# A minibinder for dihydromonapterin reductase, one mutant at a time

The target is dihydromonapterin reductase from Actinomycetota, possibly one domain of it.

Target sequence: MYLDAKALTGRTVLLTGASGGIGAVTARALAAADATVIAHYRTQREGAEQAVEDLPEGRKLVLKGDLDTPAAARELWRAALAWDPDVDVVVLNAGVIPDTPFDGPDEVWDAGWQEALQVNVIGTGALMREAARYFVGRGSGTIIVLSSWAAEQGSRLRDLTSYAASKAAVRNLAQTFARNFAREGLRVYVLAPGVVNAGMAIAGQDDAQTRAVADGLAMGRLVEAGEIAALIAFLATDAVPSLSGSTVDVNGASYVR

Starting binder sequence: SLEEKRLLVEEYQMFLVMLKQEIIFMEKNGGDPEETERYKRFYETMLKQYKEAKEAYEEEARR

Co-folded model of the target and the binder:
């Protein structure tokens, strides 16, 4: 990692989905770069608390919220601003992966599509809109959006329809905001991770399935969550604002374009 | 084709690893029990589909 331990001093970051996976590792990386972090969680409070445990009380907030409706997303935004009106960066990492069985019962398919769209697109989009309006009004701000490898060309998995579609939708929304508000000081970056080693389930465990996945990847290993987190922290510095509007693939050369 | 079957098997493997990590995290960190159970059922469905895809690939590869 090449980030200075003070690279984000004075920056306040709202990070959704901070309790585990990429989110928790990202919260730690932001803390290590001296950011103020608002660590959002839906159900797993302890994970979010642990992710920002190294920050002093005045530079962290653990914030519960839903993203399943526009009203819930707006409530989350208002709570973040009530605690720190100087939010500079929003990292939209929270999401769900519901089952949408092509050959299964209609109601399971419908509920999965509803959930994927409500959380990954509609709620996330409402939060993105609130942040974008705020940043445009003040003349500066940064949004970082987590898409997916599944968004680019469609998944081969017949039951991954709603998730893949939702990640393509949120990517396109991010691109729309980047193009329309660049002159007003908004920067919007999209990341599309491949299969990520989240550190907990795989570290110290070497099962045949995980090894087979790693062996099939161009680099011979999964993407590390620390790599994604380091990139998010770097983007939050705004050192390369011309990346705004880009989608950065982080999949170890397993997909190239 | 054999190549398309191989790519399908690989995509199942990748997604199973992704789901497994989500499930293990929820179990270790007090995730919502109903949500955790839904993810486990999804994982088992995908695992069944993976085994079918792998078997179809291996059968064609032997021809």
């Amino acid at each position: 990692m090449y980030l200075d331990a003070k690279a984000l001093t004075g920056r306040t970051v709202l990070l959704t989905g901070a309790s585990g996976g990429i989110g928790a590792v990202t919260a730690r990386a932001l803390a290590a770069a001296d950011a103020t972090v608002i660590a959002h969680y839906r159900t797993q409070r302890e994970g979010a608390e642990q992710a920002v445990e190294d920050l002093p009380e005045g530079r962290k907030l653990v914030l519960k919220g839903d993203l399943d409706t526009p009203a819930a997303a707006r409530e989350l935004w208002r709570a973040a601003l009530a605690w720190d009106p100087d939010v500079d960066v929003v990292v939209l990492n929270a999401g769900v992966i519901p089952d949408t069985p092509f050959d299964g019962p209609d109601e399971v398919w419908d509920a999965g599509w509803q959930e994927a769209l409500q959380v990954n697109v509609i709620g996330t989009g409402a939060l993105m809109r609130e942040a974008a309006r705020y940043f445009v009004g003040r003349g500066s701000g940064t949004i970082i959006v987590l898409s997916s490898w599944a968004a680019e060309q469609g998944s081969r998995l017949r039951d991954l329809t709603s998730y893949a579609a939702s990640k393509a939708a949120v990517r396109n929304l991010a691109q729309t905001f980047a193009r329309n508000f660049a002159r007003e000081g908004l920067r919007v970056y999209v990341l599309a991770p491949g299969v990520v080693n989240a550190g907990m389930a795989i570290a110290g465990q070497d099962d045949a399935q995980t090894r087979a996945v790693a062996d099939g990847l161009a680099m011979g290993r999964l993407v590390e969550a620390g790599e994604i987190a380091a990139l998010i922290a770097f983007l939050a510095t705004d050192a390369v604002p011309s990346l705004s509007g880009s989608t950065v693939d982080v999949n170890g050369a397993s997909y190239v374009r | 084709s054999l190549e398309e079957k191989r790519l399908l098997v690989e995509e199942y493997q990748m997604f199973l690893v992704m789901l497994k990590q989500e499930i293990i995290f929820m179990e270790k960190n007090g995730g919502d029990p109903e949500e955790t159970e839904r993810y486990k059922r999804f994982y088992e469905t995908m695992l069944k589909q993976y085994k079918e895809a792998k078997e179809a690939y291996e059968e064609e590869a032997r021809r």

The structures and binding effects described here, plausible as they may be, are all computed predictions, not measurements.

## I24L/Y39R/F42Y

Problem: Three binder substitutions are made in the starting design. I24, on helix 1, has no lasting contact with the target. On helix 2, Y39 packs against target I97 and hydrogen-bonds to its backbone, while F42 lies against target P98 and D99. What happens when they become leucine, arginine and tyrosine?

Solution: The mutant is predicted to be harmful, so the starting design remains the best design so far. Y42 keeps its contacts and adds I97, and L24 grazes M200 and Q205. R39, however, only brushes I97, P98 and E115, and the hydrogen bond is gone. A likely reason is that arginine lacks the aromatic ring that tyrosine lays against I97, though the three substitutions are not separated.

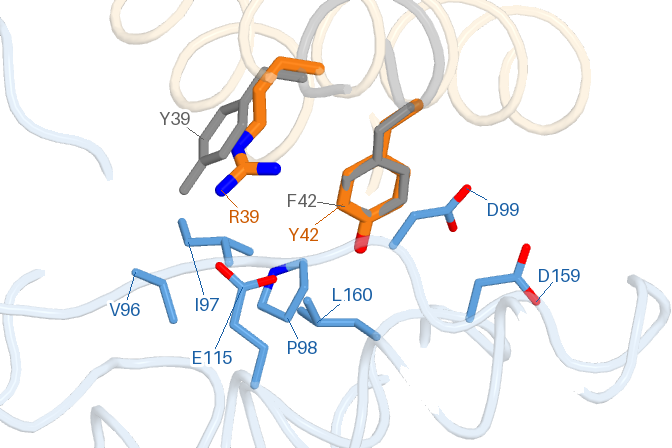
Close-up of F42Y and Y39R, with the old side chains in gray, the new ones in orange and target residues including I97, P98, D99 and E115 in blue. Here and below, any dashes link polar atoms that lie close in one sampled model; the text follows the consensus of the predictions, so the two can differ.

## Y12L/G31T

Problem: Binder Y12, on helix 1, packs against target L157. G31, in the loop between the helices, makes only slight contact with target Q44. How does the best design so far respond to leucine at 12 and threonine at 31?

Solution: This pair is predicted to be harmless, neither gaining nor losing noticeably, and it is not carried forward. L12 still covers L157, and T31 now hydrogen-bonds to Q44. Elsewhere, binder M46 trades L157 for D159. Leucine is nonpolar like its target neighbor, which probably lets it stand in for tyrosine here.

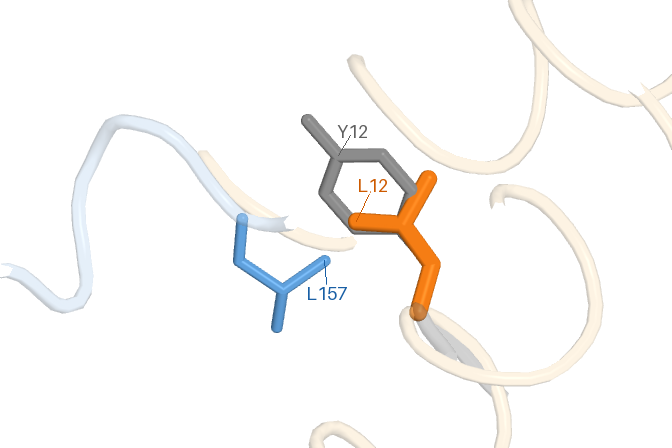
Close-up of Y12L beside target L157.

## M18Y/N29T

Problem: Both substitutions fall on helix 1. M18 packs against target I97 and Y163, and N29 rests on target Q44. Does a tyrosine at 18, together with a threonine at 29, improve the fit?

Solution: It is expected to hurt binding, and the best design so far is unchanged. Y18 keeps I97 but loses Y163, while T29 forms a hydrogen bond with Q44. There is also a cost on helix 2, where Y39 no longer hydrogen-bonds to the backbone of I97. The bulkier tyrosine may fit less well than the methionine, but the effect cannot be pinned on either substitution.

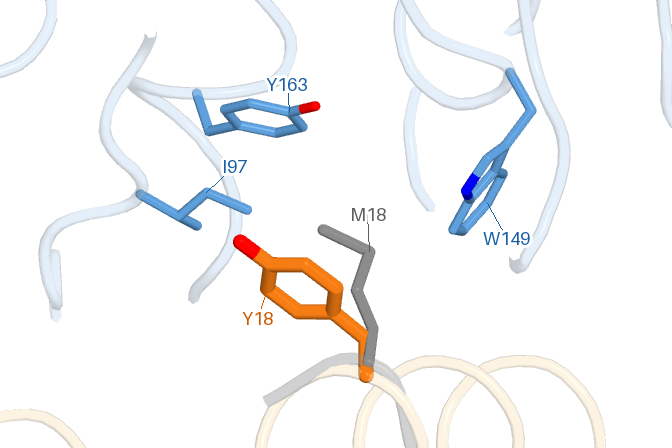
Close-up of M18Y with target I97, W149 and Y163.

## E11R/L16V/Y39M

Problem: E11, on helix 1, is the binder's busiest residue. It forms a salt bridge with target R156, hydrogen-bonds to S155 and to the backbone of R156, and packs against W149, S155, R156 and L157. L16, also on helix 1, touches Q209; Y39, on helix 2, holds I97 as before. What follows if they become arginine, valine and methionine?

Solution: Predicted affinity is much lower, and none of the three is kept. The model gives no trustworthy placement for this mutant, so there are no new contacts to read. Reversing the charge opposite R156 is an obvious suspect, but with three substitutions at once it remains only that.

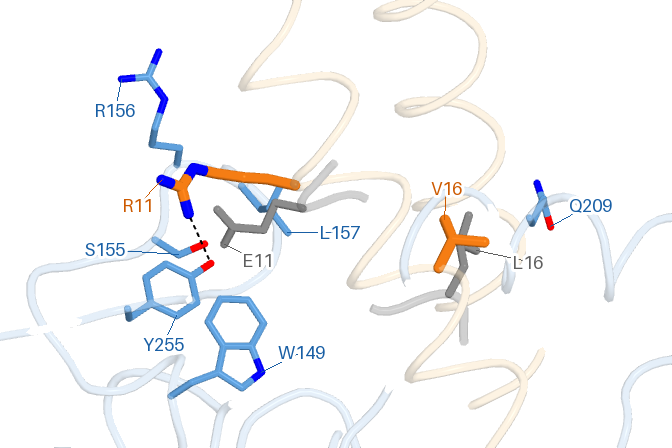
Close-up of E11R and L16V with target residues including S155, R156, L157 and Q209.

## E11K/I24F

Problem: E11 is changed again, this time to lysine, which is also positively charged. With it, I24, still without a steady partner on the target, becomes phenylalanine. Is the loss of the glutamate's polar contacts tolerated?

Solution: Predicted affinity is about the same, and the best design so far stands. K11 gives up the salt bridge and both hydrogen bonds yet still packs against R156 and L157; F24 finds no steady contact. Binder V17, Q21 and E22 gain contacts with Q209, A198 and I97, while L8 loses R156. These small gains may offset the loss. So a positive charge at 11 is not enough, by itself, to explain the previous mutant.

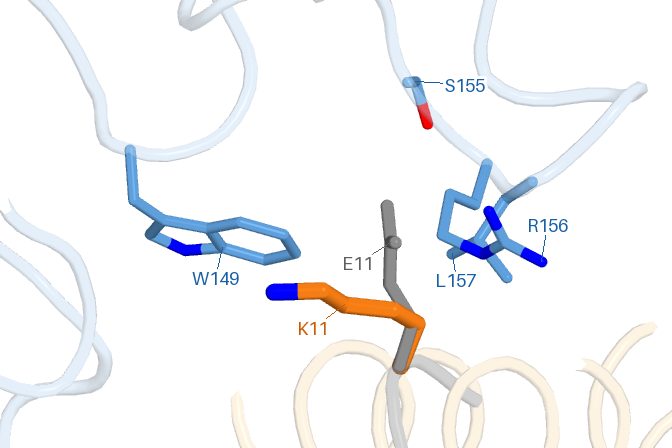
Close-up of E11K with target W149, S155, R156 and L157.

## Y12S/L16A/Q21K

Problem: Three helix 1 residues change together. Y12 packs on target L157 and L16 on target Q209. Q21 hydrogen-bonds to the backbone of V196 and A198 and also packs against I202. Can serine, alanine and lysine do these jobs?

Solution: The mutant is predicted to weaken binding severely, so all three are dropped. S12 just grazes L157, A16 reaches nothing steadily, and K21 makes only light contacts around N197, I202, Q205, T210 and L222, without the hydrogen bonds. Serine and alanine are probably too small to replace the contact surface that was removed, and the lysine does not make up for it.

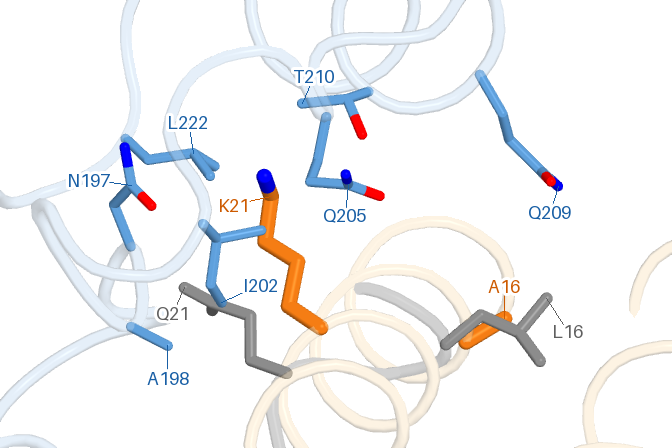
Close-up of Q21K and L16A with target residues including A198, I202, Q205 and Q209.

## F15Y/M26K/E35Q

Problem: F15, on helix 1, packs against target I97, L157 and L160. M26, further along the helix, barely meets Q44. E35, on helix 2, forms a salt bridge with target R42 but also sits near the like-charged E115. What do tyrosine, lysine and glutamine change?

Solution: Very little: the mutant is predicted to be harmless, and the best design so far keeps its original residues. Y15 stays on L157 and L160 and exchanges I97 for W149 and Y163. K26 is as marginal as M26 was. Q35 loses the salt bridge but hydrogen-bonds to E115. Tyrosine keeps the aromatic ring, which plausibly explains why position 15 tolerates it.

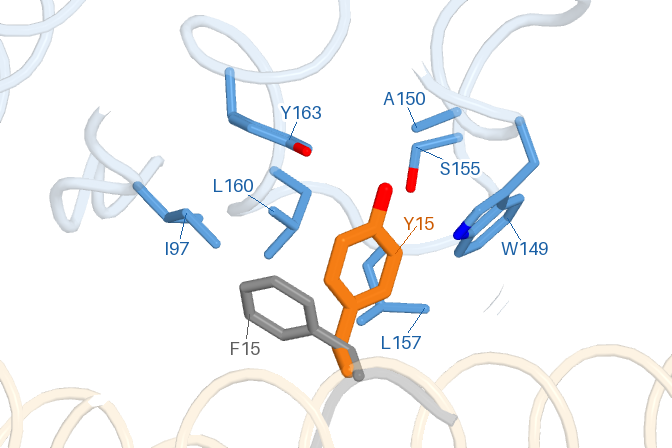
Close-up of F15Y with target residues including I97, W149, L157, L160 and Y163.

## M14V/Q21S

Problem: On helix 1, M14 packs against target W149 and V195, and Q21 has its hydrogen bonds to the backbone of V196 and A198. Both side chains are now shortened, to valine and serine. Is there enough left to hold on?

Solution: The mutant is expected to hurt, and neither substitution survives. V14 stays on V195 and meets V213 but loses W149. S21 only skims A198 and M200. Serine is polar, like glutamine, but shorter, and probably cannot keep the same hydrogen bonds.

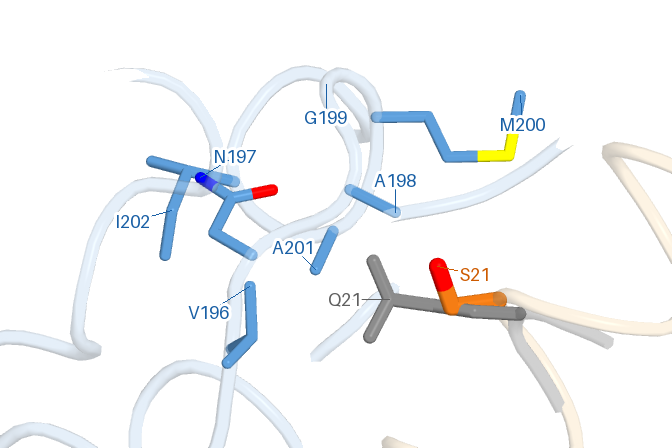
Close-up of Q21S with target residues including V196, A198, M200 and I202.

## E11V/G31T/F42R

Problem: The salt-bridging E11 becomes valine, the loop residue G31 becomes threonine, and F42, which packs on target P98 and D99 from helix 2, becomes arginine. How costly, or useful, is this exchange of charged and nonpolar groups?

Solution: It is predicted to be strongly harmful, and the best design so far is retained. Again the model offers no reliable placement, so the contacts cannot explain the result. G31T was harmless beside Y12L, which draws suspicion toward E11V and F42R without choosing between them.

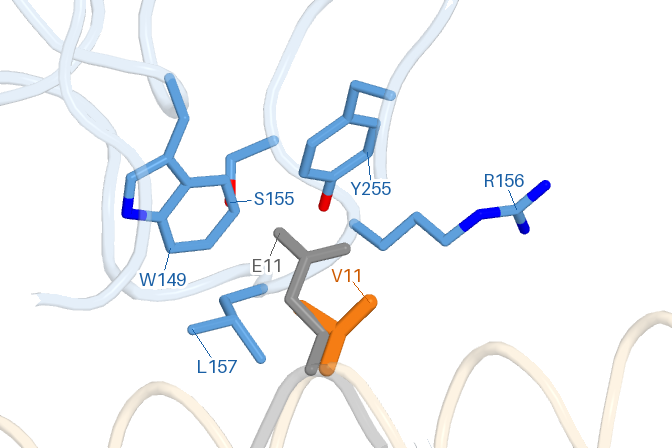
Close-up of E11V with target residues including W149, S155, R156 and L157.

## V17F/I24V

Problem: V17, in the middle of helix 1, packs against a single target residue, V213. I24, a little further on, still has no steady contact. What does a larger, aromatic side chain at 17 do, with a slightly smaller one at 24?

Solution: Predicted affinity is higher, and V17F and I24V both enter the best design so far. F17 now packs against V195, Q205, T210, V213 and L222, while V24 makes light contact with A201, I202 and A203. Phenylalanine's greater nonpolar surface likely accounts for the wider contact, although the pair was not tested apart.

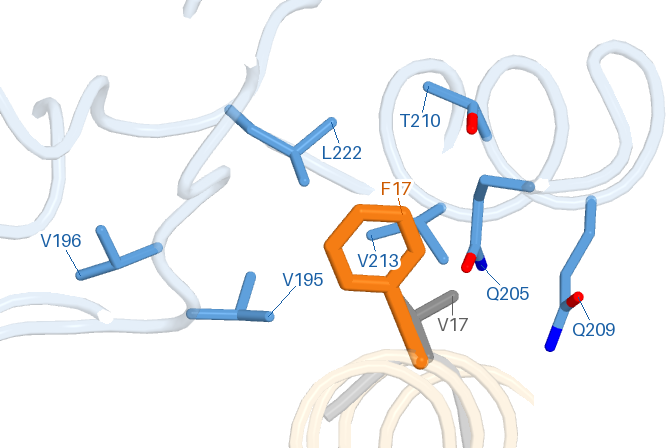
Close-up of V17F with target residues including V195, Q205, T210, V213 and L222.

## K20Q/E35S/R38M

Problem: In the updated design, K20 on helix 1 packs against target Q205. On helix 2, E35 keeps its salt bridge with R42, and R38 lightly touches E115. What if all three charged side chains become uncharged ones?

Solution: The mutant is predicted to weaken binding, so the charged residues stay. Q20 only grazes Q209 and S35 touches nothing steadily, though M38 gains P98 and D99. F17 also loses Q205, and Q21 loses I202. Short, neutral serine cannot replace the salt bridge, and unlike glutamine at 35 it finds no other partner; that may be part of the cost.

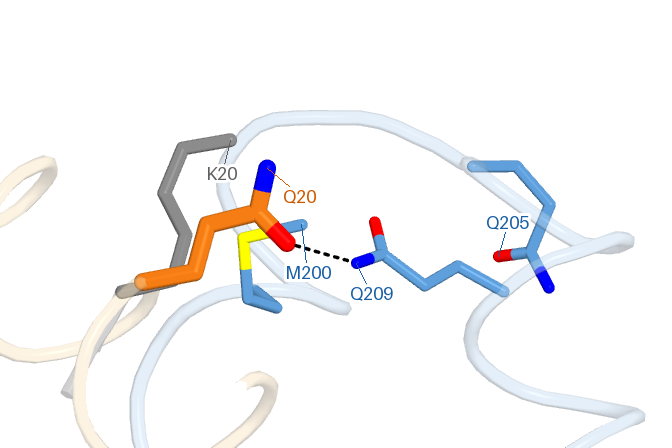
Close-up of K20Q with target M200, Q205 and Q209.

## E10N/K20L/Q21F

Problem: Three helix 1 neighbors of the target change. E10 rests on G216, K20 on Q205, and Q21 hydrogen-bonds to the backbone of V196 and A198. Do asparagine, leucine and phenylalanine serve as well?

Solution: No: predicted affinity is far lower, and nothing is carried forward. N10 still meets G216, but L20 only brushes Q209 and F21 only A198. M14 and M18 pick up contacts with L217, Y255 and I97, evidently without compensating. Phenylalanine's side chain cannot hydrogen-bond as glutamine's does, a probable contributor to the loss.

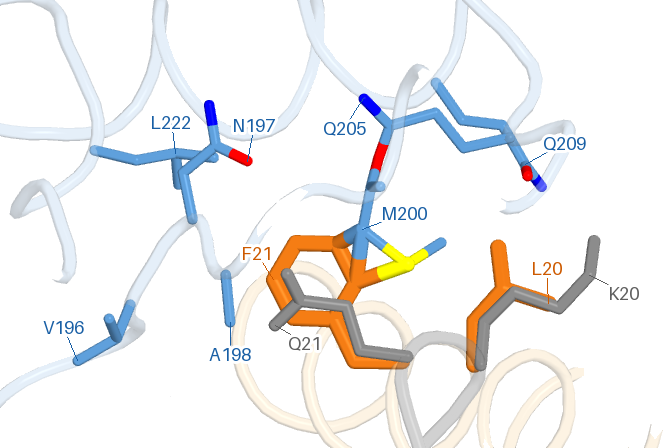
Close-up of Q21F and K20L with target residues including V196, A198, Q205 and Q209.

## E11V/F15I

Problem: Valine returns at 11, where glutamate bridges to target R156. It is joined by isoleucine at 15, where phenylalanine packs on I97, L157 and L160. Are nonpolar, non-aromatic side chains adequate at both places?

Solution: This mutant is predicted to be strongly harmful, leaving the best design so far as it was. V11 retains packing on R156 and L157 but none of the polar contacts. I15 retains only L157. On helix 2, Y39 no longer packs on I97 and M46 loses L157. Isoleucine lacks the aromatic ring that tyrosine preserved at 15, which may matter here, but E11V could be equally to blame.

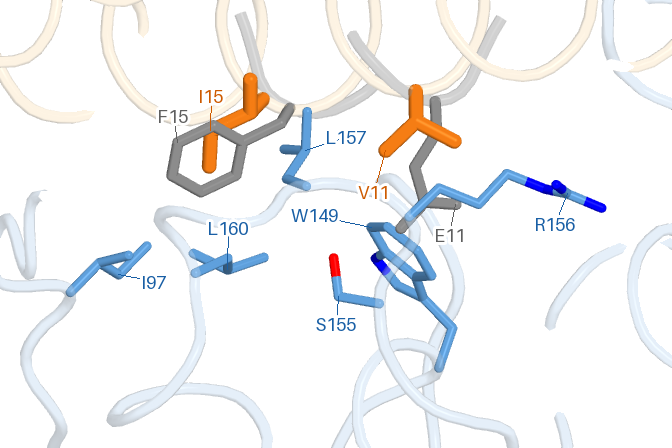
Close-up of E11V and F15I with target residues including I97, R156, L157 and L160.

## L7A/L8F/Q21H

Problem: Near the start of helix 1, L7 and L8 both pack against target R156. Further along, Q21 makes its usual backbone hydrogen bonds. Which matters more: trimming L7 to alanine, enlarging L8 to phenylalanine, or replacing Q21 with histidine?

Solution: The combination is expected to hurt badly, and it is set aside. A7 and F8 both stay on R156. H21 packs on A198 but loses its hydrogen bonds to V196 and A198, and N29 lets go of Q44. Histidine is polar, yet its different shape probably does not suit this spot. The contacts point to position 21, without proving it.

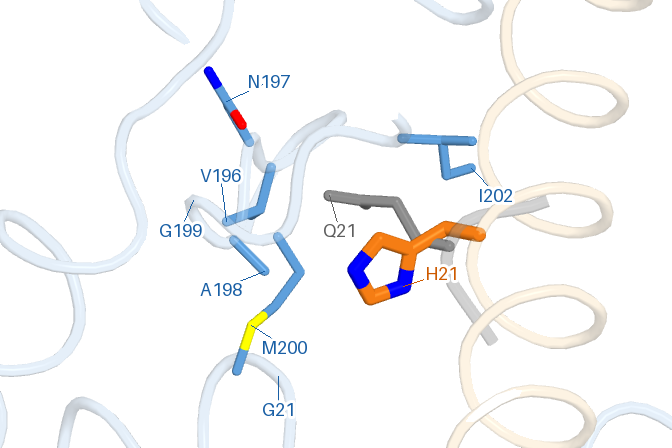
Close-up of Q21H with target residues including V196, A198, M200 and I202.

## F42H/Y43Q

Problem: Both substitutions lie on helix 2. F42 packs on target P98 and D99, and Y43 just reaches Q209. Can histidine and glutamine take over?

Solution: They are predicted to be harmless, with no real change in affinity, and the best design so far keeps F42 and Y43. H42 packs on I97 and D99 and hydrogen-bonds to the backbone of I97. Q43 has no steady contact, and M46 loses L157. Histidine is both aromatic and polar, which may be why it manages at 42.

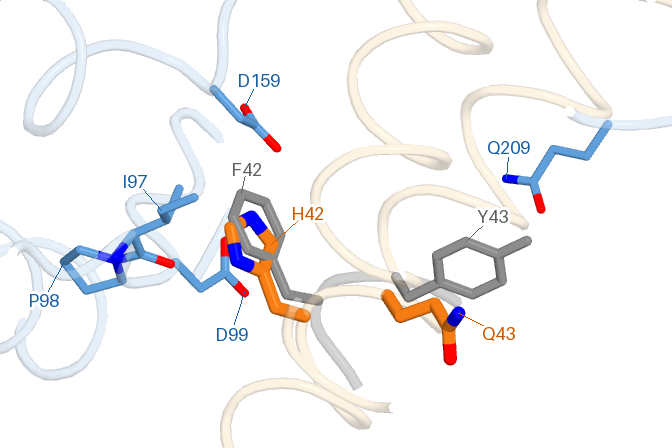
Close-up of F42H and Y43Q with target I97, P98, D99, D159 and Q209.

## M14P/L16F

Problem: M14 packs on target W149 and V195 from the middle of helix 1, and L16 lightly touches Q209. What is the effect of proline at 14 and phenylalanine at 16?

Solution: Predicted affinity falls sharply, and neither is adopted. P14 keeps V195 but not W149, and F16 has no steady contact. M18 and F25 gain I97 and M200, while F17 loses T210. Proline is a poor fit inside a helix, so a disturbed helix 1 is the likeliest reason.

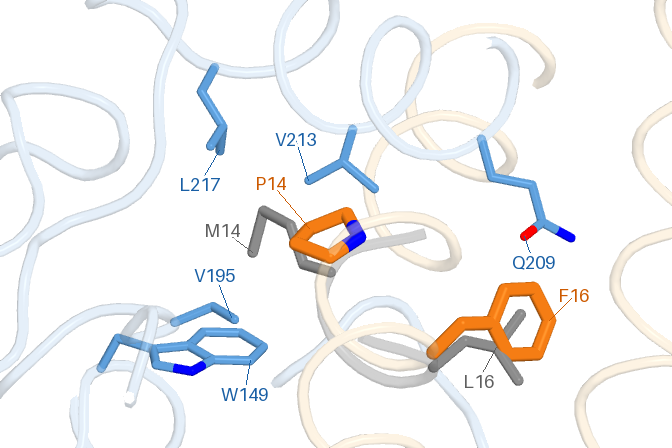
Close-up of M14P and L16F with target W149, V195, Q209, V213 and L217.

## E10Q/Q13R/F25S

Problem: All three positions are on helix 1. E10 rests on target G216, Q13 slightly touches A212 and V213, and F25 packs broadly over G20, G21, A198, A201 and I202. What if they become glutamine, arginine and serine, the last giving up a large ring?

Solution: The mutant is predicted to strengthen binding, and all three substitutions join the best design so far. Q10 stays on G216 and hydrogen-bonds to the backbone of V213, R13 packs on A212, and S25 hydrogen-bonds to Q44. N29 gains G47, while F17 loses Q205. The new polar contacts may outweigh the lost packing, but the credit belongs to the three together.

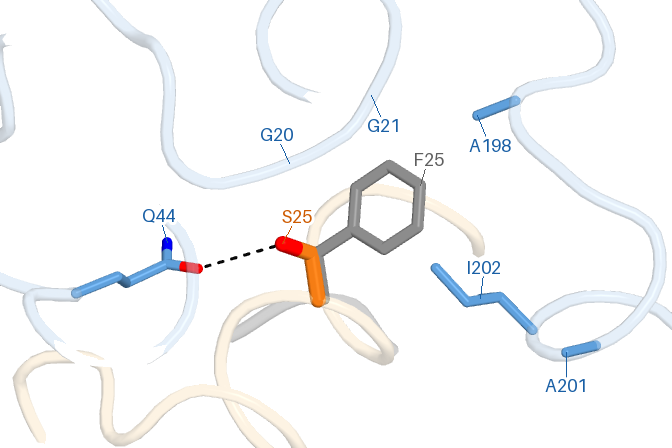
Close-up of F25S with target residues including G20, Q44, A198, A201 and I202.

## M18N/K28R

Problem: In the improved design, M18 makes only faint contacts with target I97, W149, Y163 and V195, and K28, toward the end of helix 1, makes none that last. Do asparagine and arginine change the picture?

Solution: The mutant is predicted to be harmless, not better, so M18 and K28 remain. N18 lightly touches V195 and V196, R28 packs on M200, and N29 gains a hydrogen bond to the backbone of S19. M18 had little contact to lose, which may be why a smaller polar residue costs nothing visible.

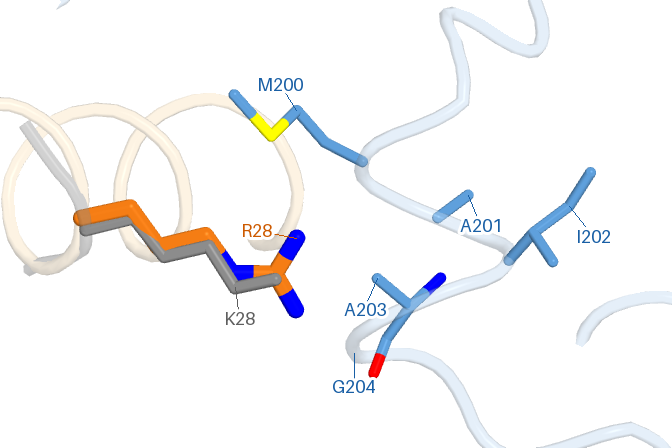
Close-up of K28R with target residues including M200, A201 and I202.

## The overall best design

The best design carries E10Q, Q13R, V17F, I24V and F25S, and its predicted affinity is far higher than the starting design's.

Final binder sequence: SLEEKRLLVQEYRMFLFMLKQEIVSMEKNGGDPEETERYKRFYETMLKQYKEAKEAYEEEARR

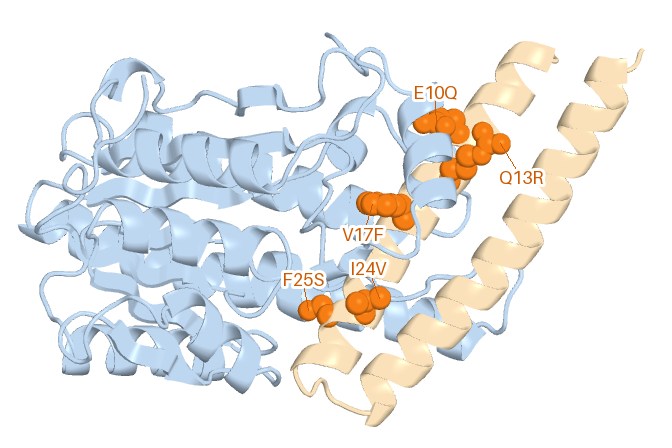
The whole final complex, with the target in pale blue, the binder in pale orange and the side chains that differ from the start as orange spheres.

## What this target wants from a binder

The predictions favor a helix 1 that carries most of the interface. Q21 gives the steadiest lesson: lysine, serine, phenylalanine and histidine all came with losses, always alongside other substitutions, so a glutamine that hydrogen-bonds to the backbone of V196 and A198 is worth keeping. At 17, a large aromatic side chain appears to suit the nonpolar and mixed surface around V195, T210, V213 and L222. Position 15 seems to want an aromatic ring against L157 and L160. M14 is best left alone, and proline should be kept out of the helix.

E11 calls for more caution. Its salt bridge with R156 looks valuable, and mutants with arginine or valine there did badly, yet lysine was tolerated. Near Q44, small polar side chains such as S25 and N29 fit well in the final model.

On helix 2, the predictions favor keeping Y39 on I97 and an aromatic residue at 42 near P98 and D99; arginine appeared only in losing mutants at both positions. A polar residue at 35, able to pair with R42 or E115, looks safer than serine. Since nearly every mutant combined several substitutions, these are preferences to test one at a time.